# Substitutions in a minibinder against H/ACA ribonucleoprotein complex subunit 2

This site on H/ACA ribonucleoprotein complex subunit 2 from Digenea posed a problem of mixed chemistry. Its helices set exposed isoleucines among acidic side chains, next to loops rich in proline. A binder had to cover the nonpolar surface while leaving the charged groups either paired or in water.

Target sequence: MVAHDDQLDVPGSEGTVYSYEQKVQFACPIAHPMASEKLARRLFKLARKARRCKKADSGIKSIVKAIEKKNASGIVLLAGDISPIDTITHIPIICEEHHVPYCYVASKVDLGASTSSVGPLPATFILRDDEYGDLYDKCYSAVDALPLPI

Starting minibinder, 92 residues: MREREYYGGYPAEVYYAHQIMKAIYRAIKKKYGSDVLSEEALREFKSLVSMLLEVVRNISKVEELIRELREIFGEDAEEAVELVRELKEVLQ

Here is the predicted structure of the unmutated complex.
Amino acid sequence: MVAHDDQLDVPGSEGTVYSYEQKVQFACPIAHPMASEKLARRLFKLARKARRCKKADSGIKSIVKAIEKKNASGIVLLAGDISPIDTITHIPIICEEHHVPYCYVASKVDLGASTSSVGPLPATFILRDDEYGDLYDKCYSAVDALPLPI
Amino acid sequence: MREREYYGGYPAEVYYAHQIMKAIYRAIKKKYGSDVLSEEALREFKSLVSMLLEVVRNISKVEELIRELREIFGEDAEEAVELVRELKEVLQ
Repeated sequence: MVAHDDQLDVPGSEGTVYSYEQKVQFACPIAHPMASEKLARRLFKLARKARRCKKADSGIKSIVKAIEKKNASGIVLLAGDISPIDTITHIPIICEEHHVPYCYVASKVDLGASTSSVGPLPATFILRDDEYGDLYDKCYSAVDALPLPI
Repeated sequence: MREREYYGGYPAEVYYAHQIMKAIYRAIKKKYGSDVLSEEALREFKSLVSMLLEVVRNISKVEELIRELREIFGEDAEEAVELVRELKEVLQ
């Protein structure tokens, strides 16, 4: 992993490198709404900033508890290529009930890398902090505006 | 003038899978009450979603899912069952 905090480079894989649009094709067909590449790059940058401020939570049970029991506000990112995806399919429903914006990103590896995780992550919950508030507010509005399959 | 897709701009299988998952979740909430997020309740939810995803890939599995929903939830399954039948009609 390359962890240079002045550069937003995420460790790339040597060998076969897939574009974001190719990674979307590998995701589960029901993984919607799916972030565009441009939105996903902003969300990964946001996740990195939130992690540095200790405002990114990647535990599935912890995320659900924060939303359901504590009514926490934030942005939920889900990995669309998690297999089996049913391990996270309850999260969109809980987000909708609590009005928490959520979307899928194409790759669990990219999601894990965005928060400096050792391995891939199925989900991340990003809380607002004034340190990155402008970026957070733009991402929040963009994710909240994505059409839901309803 | 072209019209937007009927299903919120998504393929029918995406729309119906989402609606069926919500109906299953509501049935789970009726069955488990305050324990809806317990390990047992979530395991049952995930098992039924796994069956739903098999139905999306293989429509011949529809009757197995309907039977399982009714066995688990009785009359509380009927919202989900109706949506599963609608999905079957769209995918045929």

All structures and binding effects described here were computed, and none was measured at the bench. Each variant was built on the current lead, at first the starting design, and compared with it.

## F45Q + K46L

On binder helix 2, Phe45 lay against the target's His90 and Ile93, and Lys46 against Thr87. The variant came out far behind in the prediction. Gln45 only grazed His90, Leu46 moved to Asp86, and binder Tyr25 gained target Ile94. Losing the aromatic cover was a plausible cause, though K46L could have contributed.

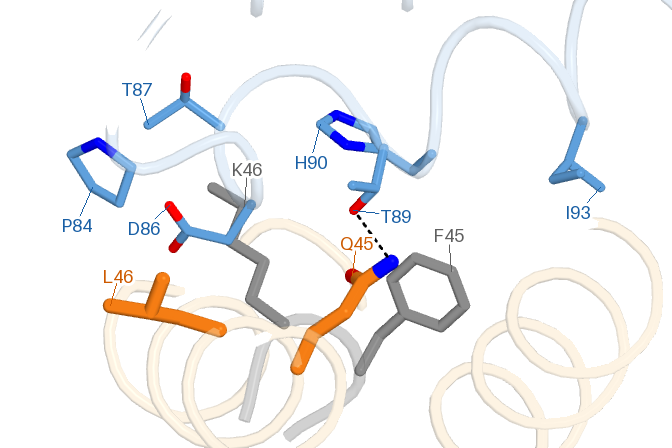
F45Q and K46L near target Asp86, Thr87, His90 and Ile93, with old side chains gray, new ones orange and target residues blue. Each close-up shows one of several predicted models, with close polar atoms joined by dashes; a bond that most other predictions lack is treated as absent in the text.

## E39Y + L53Y

Also on helix 2, Glu39 formed a salt bridge with target Lys61, and Leu53 rested on target Ile30. The tyrosines were predicted to destabilize the complex greatly. Tyr39 found no steady partner, and Tyr53 lay on target Cys28 and Pro29 instead. Either the broken charge pair or the displaced packing could have been responsible.

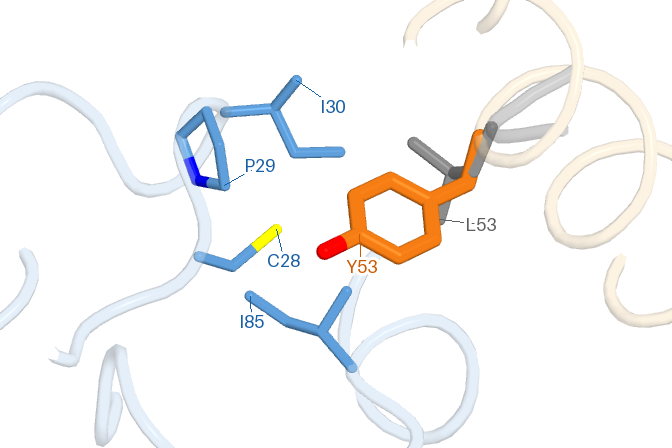
L53Y beside target Cys28, Pro29, Ile30 and Ile85.

## A17I + E39Y

Ala17, on binder helix 1, scarcely reached target Ile30, while Glu39 paired with Lys61. This variant was far inferior by the score. Ile17 did settle against Ile30, but the salt bridge disappeared, as did binder Gln19's hydrogen bond to the backbone of target Pro149. Suspicion fell again on E39Y, although it was never tested alone.

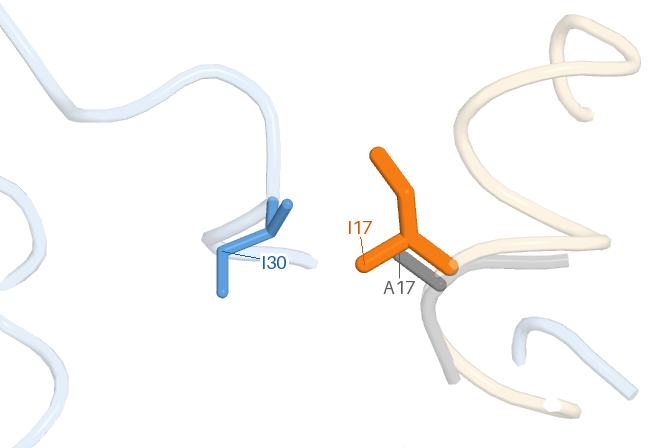
A17I next to target Ile30.

## Y15R + K46R

Tyr15, on binder helix 1, touched target Ile150, and Lys46 touched Thr87. The arginines came out ahead in the prediction, and this variant became the current lead. Arg15 contacted Pro149 and Ile150, and Arg46 spanned Asp86 and Thr87, although binder Gln19 lost its hydrogen bond. A longer cationic side chain probably suited the acidic Asp86, but either substitution may have supplied the gain.

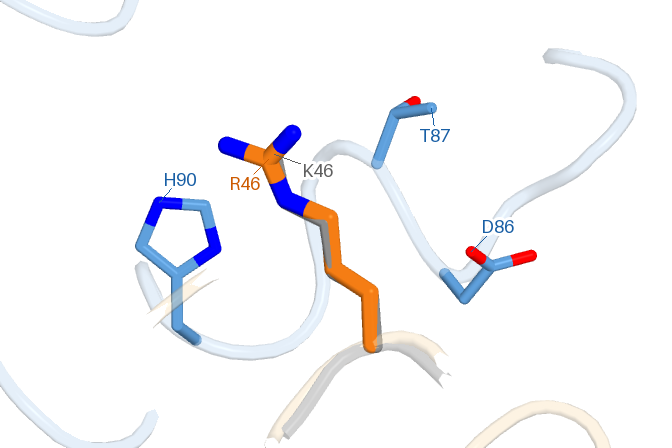
K46R with target Asp86, Thr87 and His90.

## L37I + V49L

Leu37, in a binder loop, sat against target Val64 and Glu68, and Val49 on helix 2 against Asp86 and Thr89. By the score, the pair was much inferior. The pose shifted, Ile37 kept only Glu68, and Leu49 met Thr89 and His90. Binder Lys29 also lost its salt bridge to target Glu97. Both substitutions preserved hydrophobicity, which suggested that shape mattered.

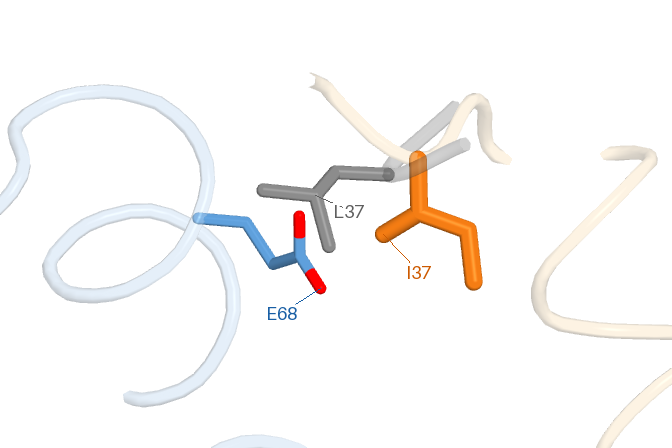
L37I near target Glu68, with the old binder superposed on the new pose.

## L42R + L53F

These helix 2 leucines covered target His90 and Ile30, respectively. Replacing them was predicted to destabilize the complex severely. The binder could not be placed reliably, so there were no new contacts to interpret. A charge at a packing position or a bulky ring beside Ile30 might have spoiled the fit.

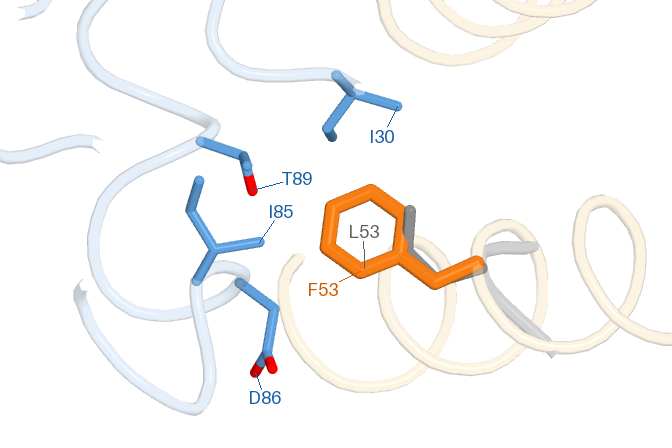
L53F overlaid on the earlier design's pose, near target Ile30, Ile85, Asp86 and Thr89.

## E5A + L53Q

Glu5, in a binder loop, had no lasting target contact, whereas Leu53 leaned on Ile30. The variant fell far behind in the prediction. Again no dependable pose emerged. Since Glu5 lay outside the interface, a polar amide facing Ile30 seemed the likelier culprit.

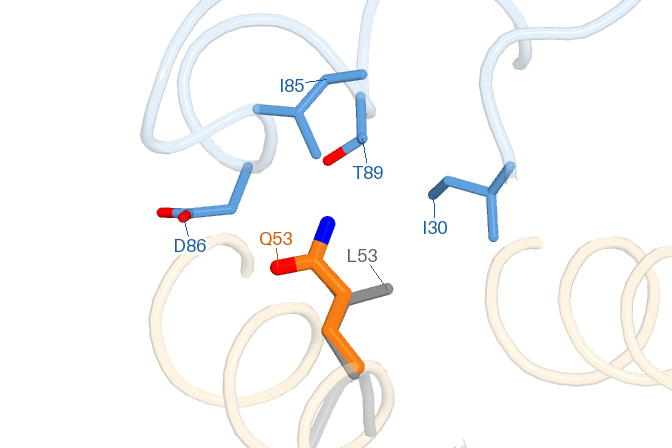
L53Q placed in the earlier design's pose, with target Ile30, Ile85, Asp86 and Thr89.

## V14L + Y25Q

On helix 1, Val14 touched target His32 and Pro149, and Tyr25 covered target Ile93. The result was far inferior by the score. Its binding geometry was too uncertain to read, leaving crowding at position 14 and loss of ring packing at position 25 as guesses.

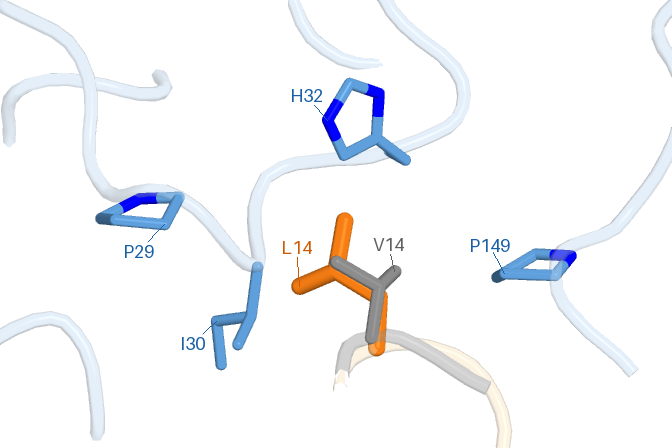
V14L superposed on the earlier design's pose, among target Pro29, Ile30, His32 and Pro149.

## Y10W + L37N

The binder's loop residue Tyr10 nestled against target His32, Pro147, Leu148 and Pro149, hydrogen bonding to the Pro147 backbone. Leu37 touched Val64 and Glu68. The prediction was essentially unchanged, and the current lead was kept. Trp10 added target Pro33 and bonded to the Leu148 backbone instead, while Asn37 retained Val64 and hydrogen bonded to Glu68. Both may have been tolerated, or their effects may have cancelled.

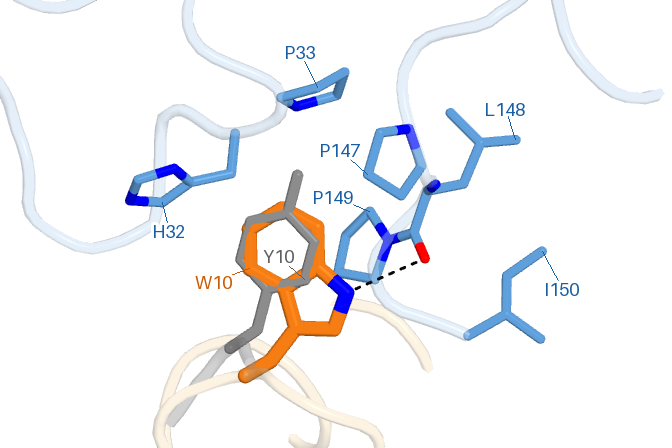
Y10W against target His32, Pro33 and Pro147 through Ile150.

## K22R + L42M

Lys22, on helix 1, lay across target Ile93 and paired with Glu96, while Leu42 touched His90. These substitutions were predicted to stabilize the complex, and both joined Y15R and K46R in the current lead. Arg22 kept the lysine's partners and also reached target Ile150, and Met42 stayed on His90.

Elsewhere, binder His18 exchanged its hydrogen bond to Glu96 for one to the Ile30 backbone and also packed against Ile30. Binder Leu37 gained Ile94, while Val14 lost His32. Arginine's reach offered a reasonable explanation, though it could not be separated from the methionine's effect.

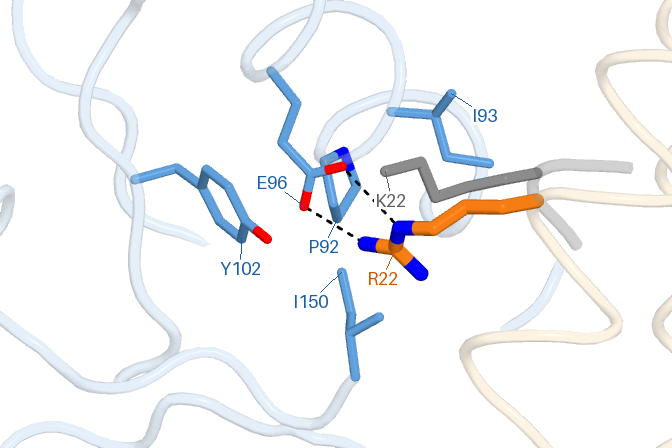
K22R with target Ile93, Glu96 and Ile150.

## R22T + E39V

Binder Arg22 contacted Ile93, Ile150 and Glu96, and Glu39 still paired with Lys61. The variant came out behind in the prediction. Thr22 merely brushed Ile93, and Val39 had no persistent contact. These short, neutral side chains could maintain neither salt bridge, which probably accounted for the decline.

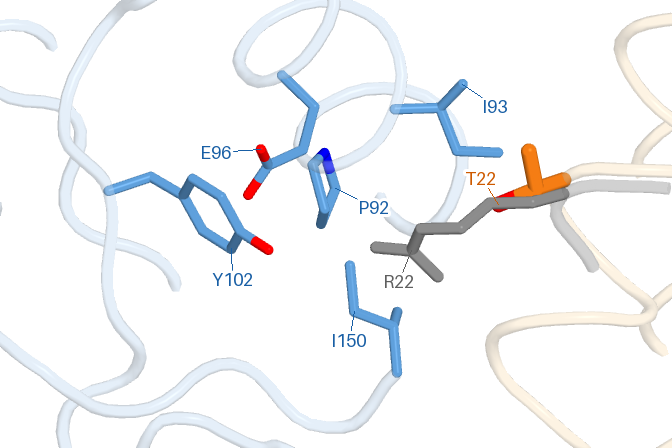
R22T near target Ile93, Glu96 and Ile150.

## Y7F + K29H

Tyr7, in a binder loop, skimmed target Pro147, and Lys29 on helix 1 paired with Glu97. A large destabilization was predicted. The binder adopted a different pose, in which neither new residue held a steady contact. Histidine, shorter and mostly neutral, was presumably a poor replacement opposite the glutamate.

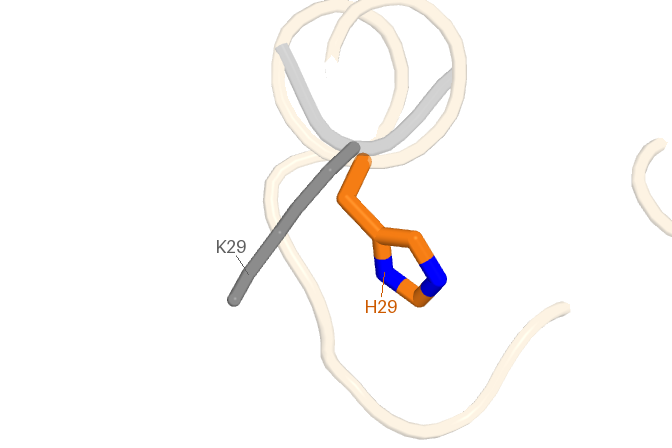
K29H with the old binder superposed on the new pose and no target residue close enough to draw.

## H18V + R46N

Binder His18 touched Ile30 and Pro149 and bonded to the Ile30 backbone. Arg46 lay along Asp86 and Thr87, by now forming a salt bridge with Asp86. This variant proved far inferior by the score. Val18 retained only Pro149, and Asn46 touched Asp86 without pairing charges. Either lost polar interaction could have mattered.

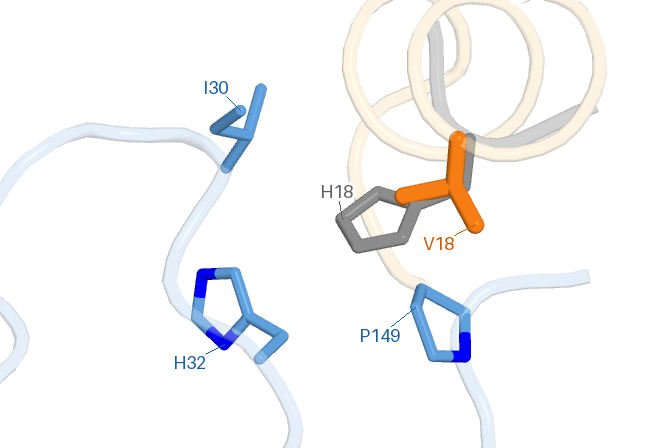
H18V beside target Ile30, His32 and Pro149.

## R15M + R22S

In the current lead, Arg15 made only glancing contact with target Pro149 and Ile150, while Arg22 engaged Ile93, Glu96 and Ile150. The prediction put the variant far behind. Met15 fitted more closely against Pro149 and Ile150, but Ser22 hardly reached Ile93 and lost the rest. As with threonine, shortening position 22 appeared costly.

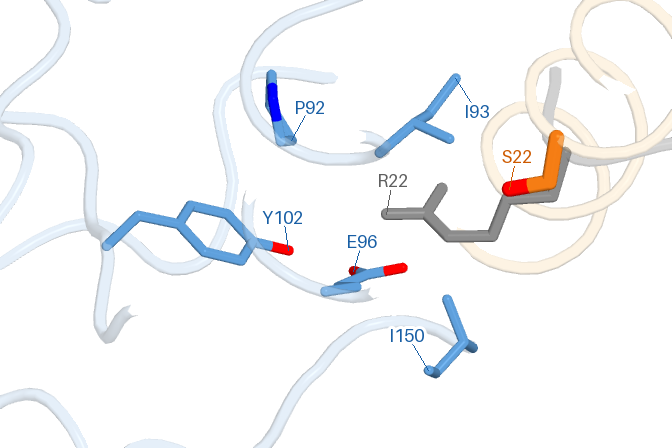
R22S with target Ile93, Glu96 and Ile150.

## Y10R + F45Y

Binder Tyr10 lay against His32 and Pro147 through Pro149, and Phe45 against His90 and Ile93. Together the substitutions were predicted to destabilize the complex strongly. In a shifted pose, Arg10 lost His32, and Tyr45 left Ile93 and hydrogen bonded to target Thr89. Glutamine at position 45 had also given up Ile93, hinting that polar groups there did not make up for nonpolar packing.

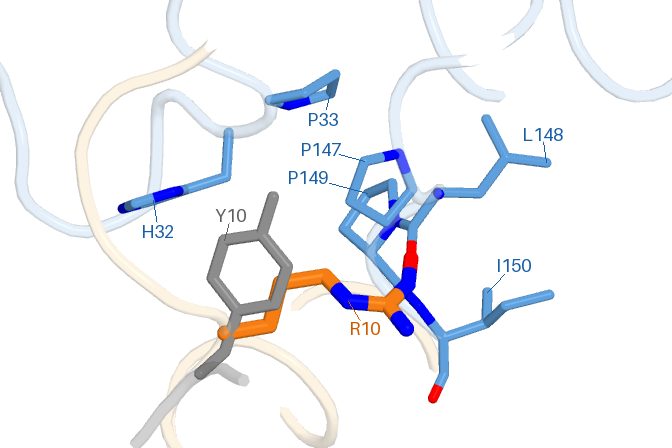
Y10R among target His32, Pro33 and Pro147 through Ile150.

## Q19N + M42R

Gln19, on helix 1, touched target Ile150, and Met42 touched His90. The variant was inferior by the score. The binder docked differently, with Asn19 just reaching Ile93, and Arg42 lying on target Pro29 and bonding to the backbones of target Gln25 and Ala27. Neither variant carrying Arg42 reproduced the pose, suggesting that arginine fitted poorly beside His90.

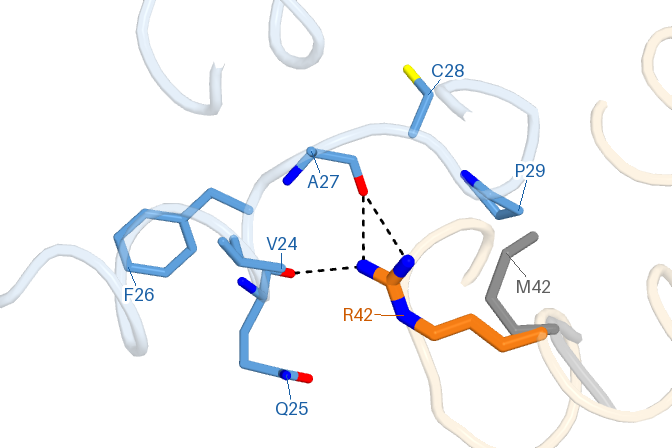
M42R near target Gln25, Ala27 and Pro29, with the old binder superposed on the new pose.

## Y15R + K22R + L42M + K46R

The best design carried these four substitutions. It came out far ahead of the starting design in the prediction, with a confidently modelled interface.

Final sequence: MREREYYGGYPAEVRYAHQIMRAIYRAIKKKYGSDVLSEEAMREFRSLVSMLLEVVRNISKVEELIRELREIFGEDAEEAVELVRELKEVLQ

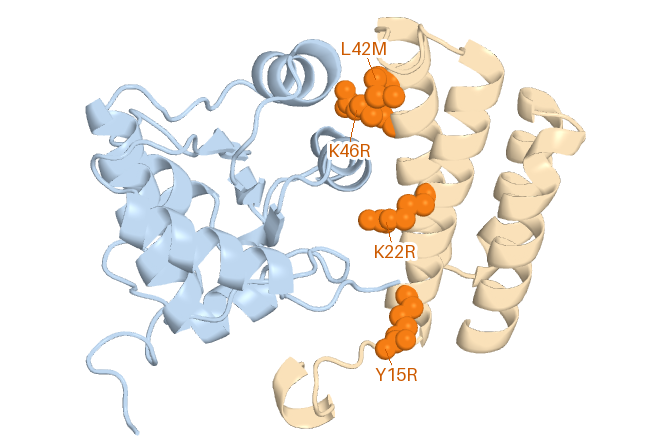
The final complex, with the target pale blue, the binder pale orange and the side chains of Y15R, K22R, L42M and K46R as orange spheres.

Because substitutions came in pairs, preferences at single positions remained inferences. The predictions favored a closely fitted, largely nonpolar center: aromatic Phe45 and Tyr25 over target Ile93, methionine or leucine at position 42 against His90, Met21 and Leu53 on Ile30, and compact Val49 by Thr89. At binder position 10, tyrosine or tryptophan suited the target's proline-rich loops, and His18 supplied a hydrogen bond to the Ile30 backbone.

Around that center they favored complementary charges, pairing binder Arg22, Lys29, Arg46 and Glu39 with target Glu96, Glu97, Asp86 and Lys61, respectively. They argued against removing those charges, adding polarity at position 45, placing arginine at position 42, or exchanging Leu53 for a ring or an amide. Even conservative hydrophobic swaps called for caution, since changes of shape alone were enough to shift the modelled pose.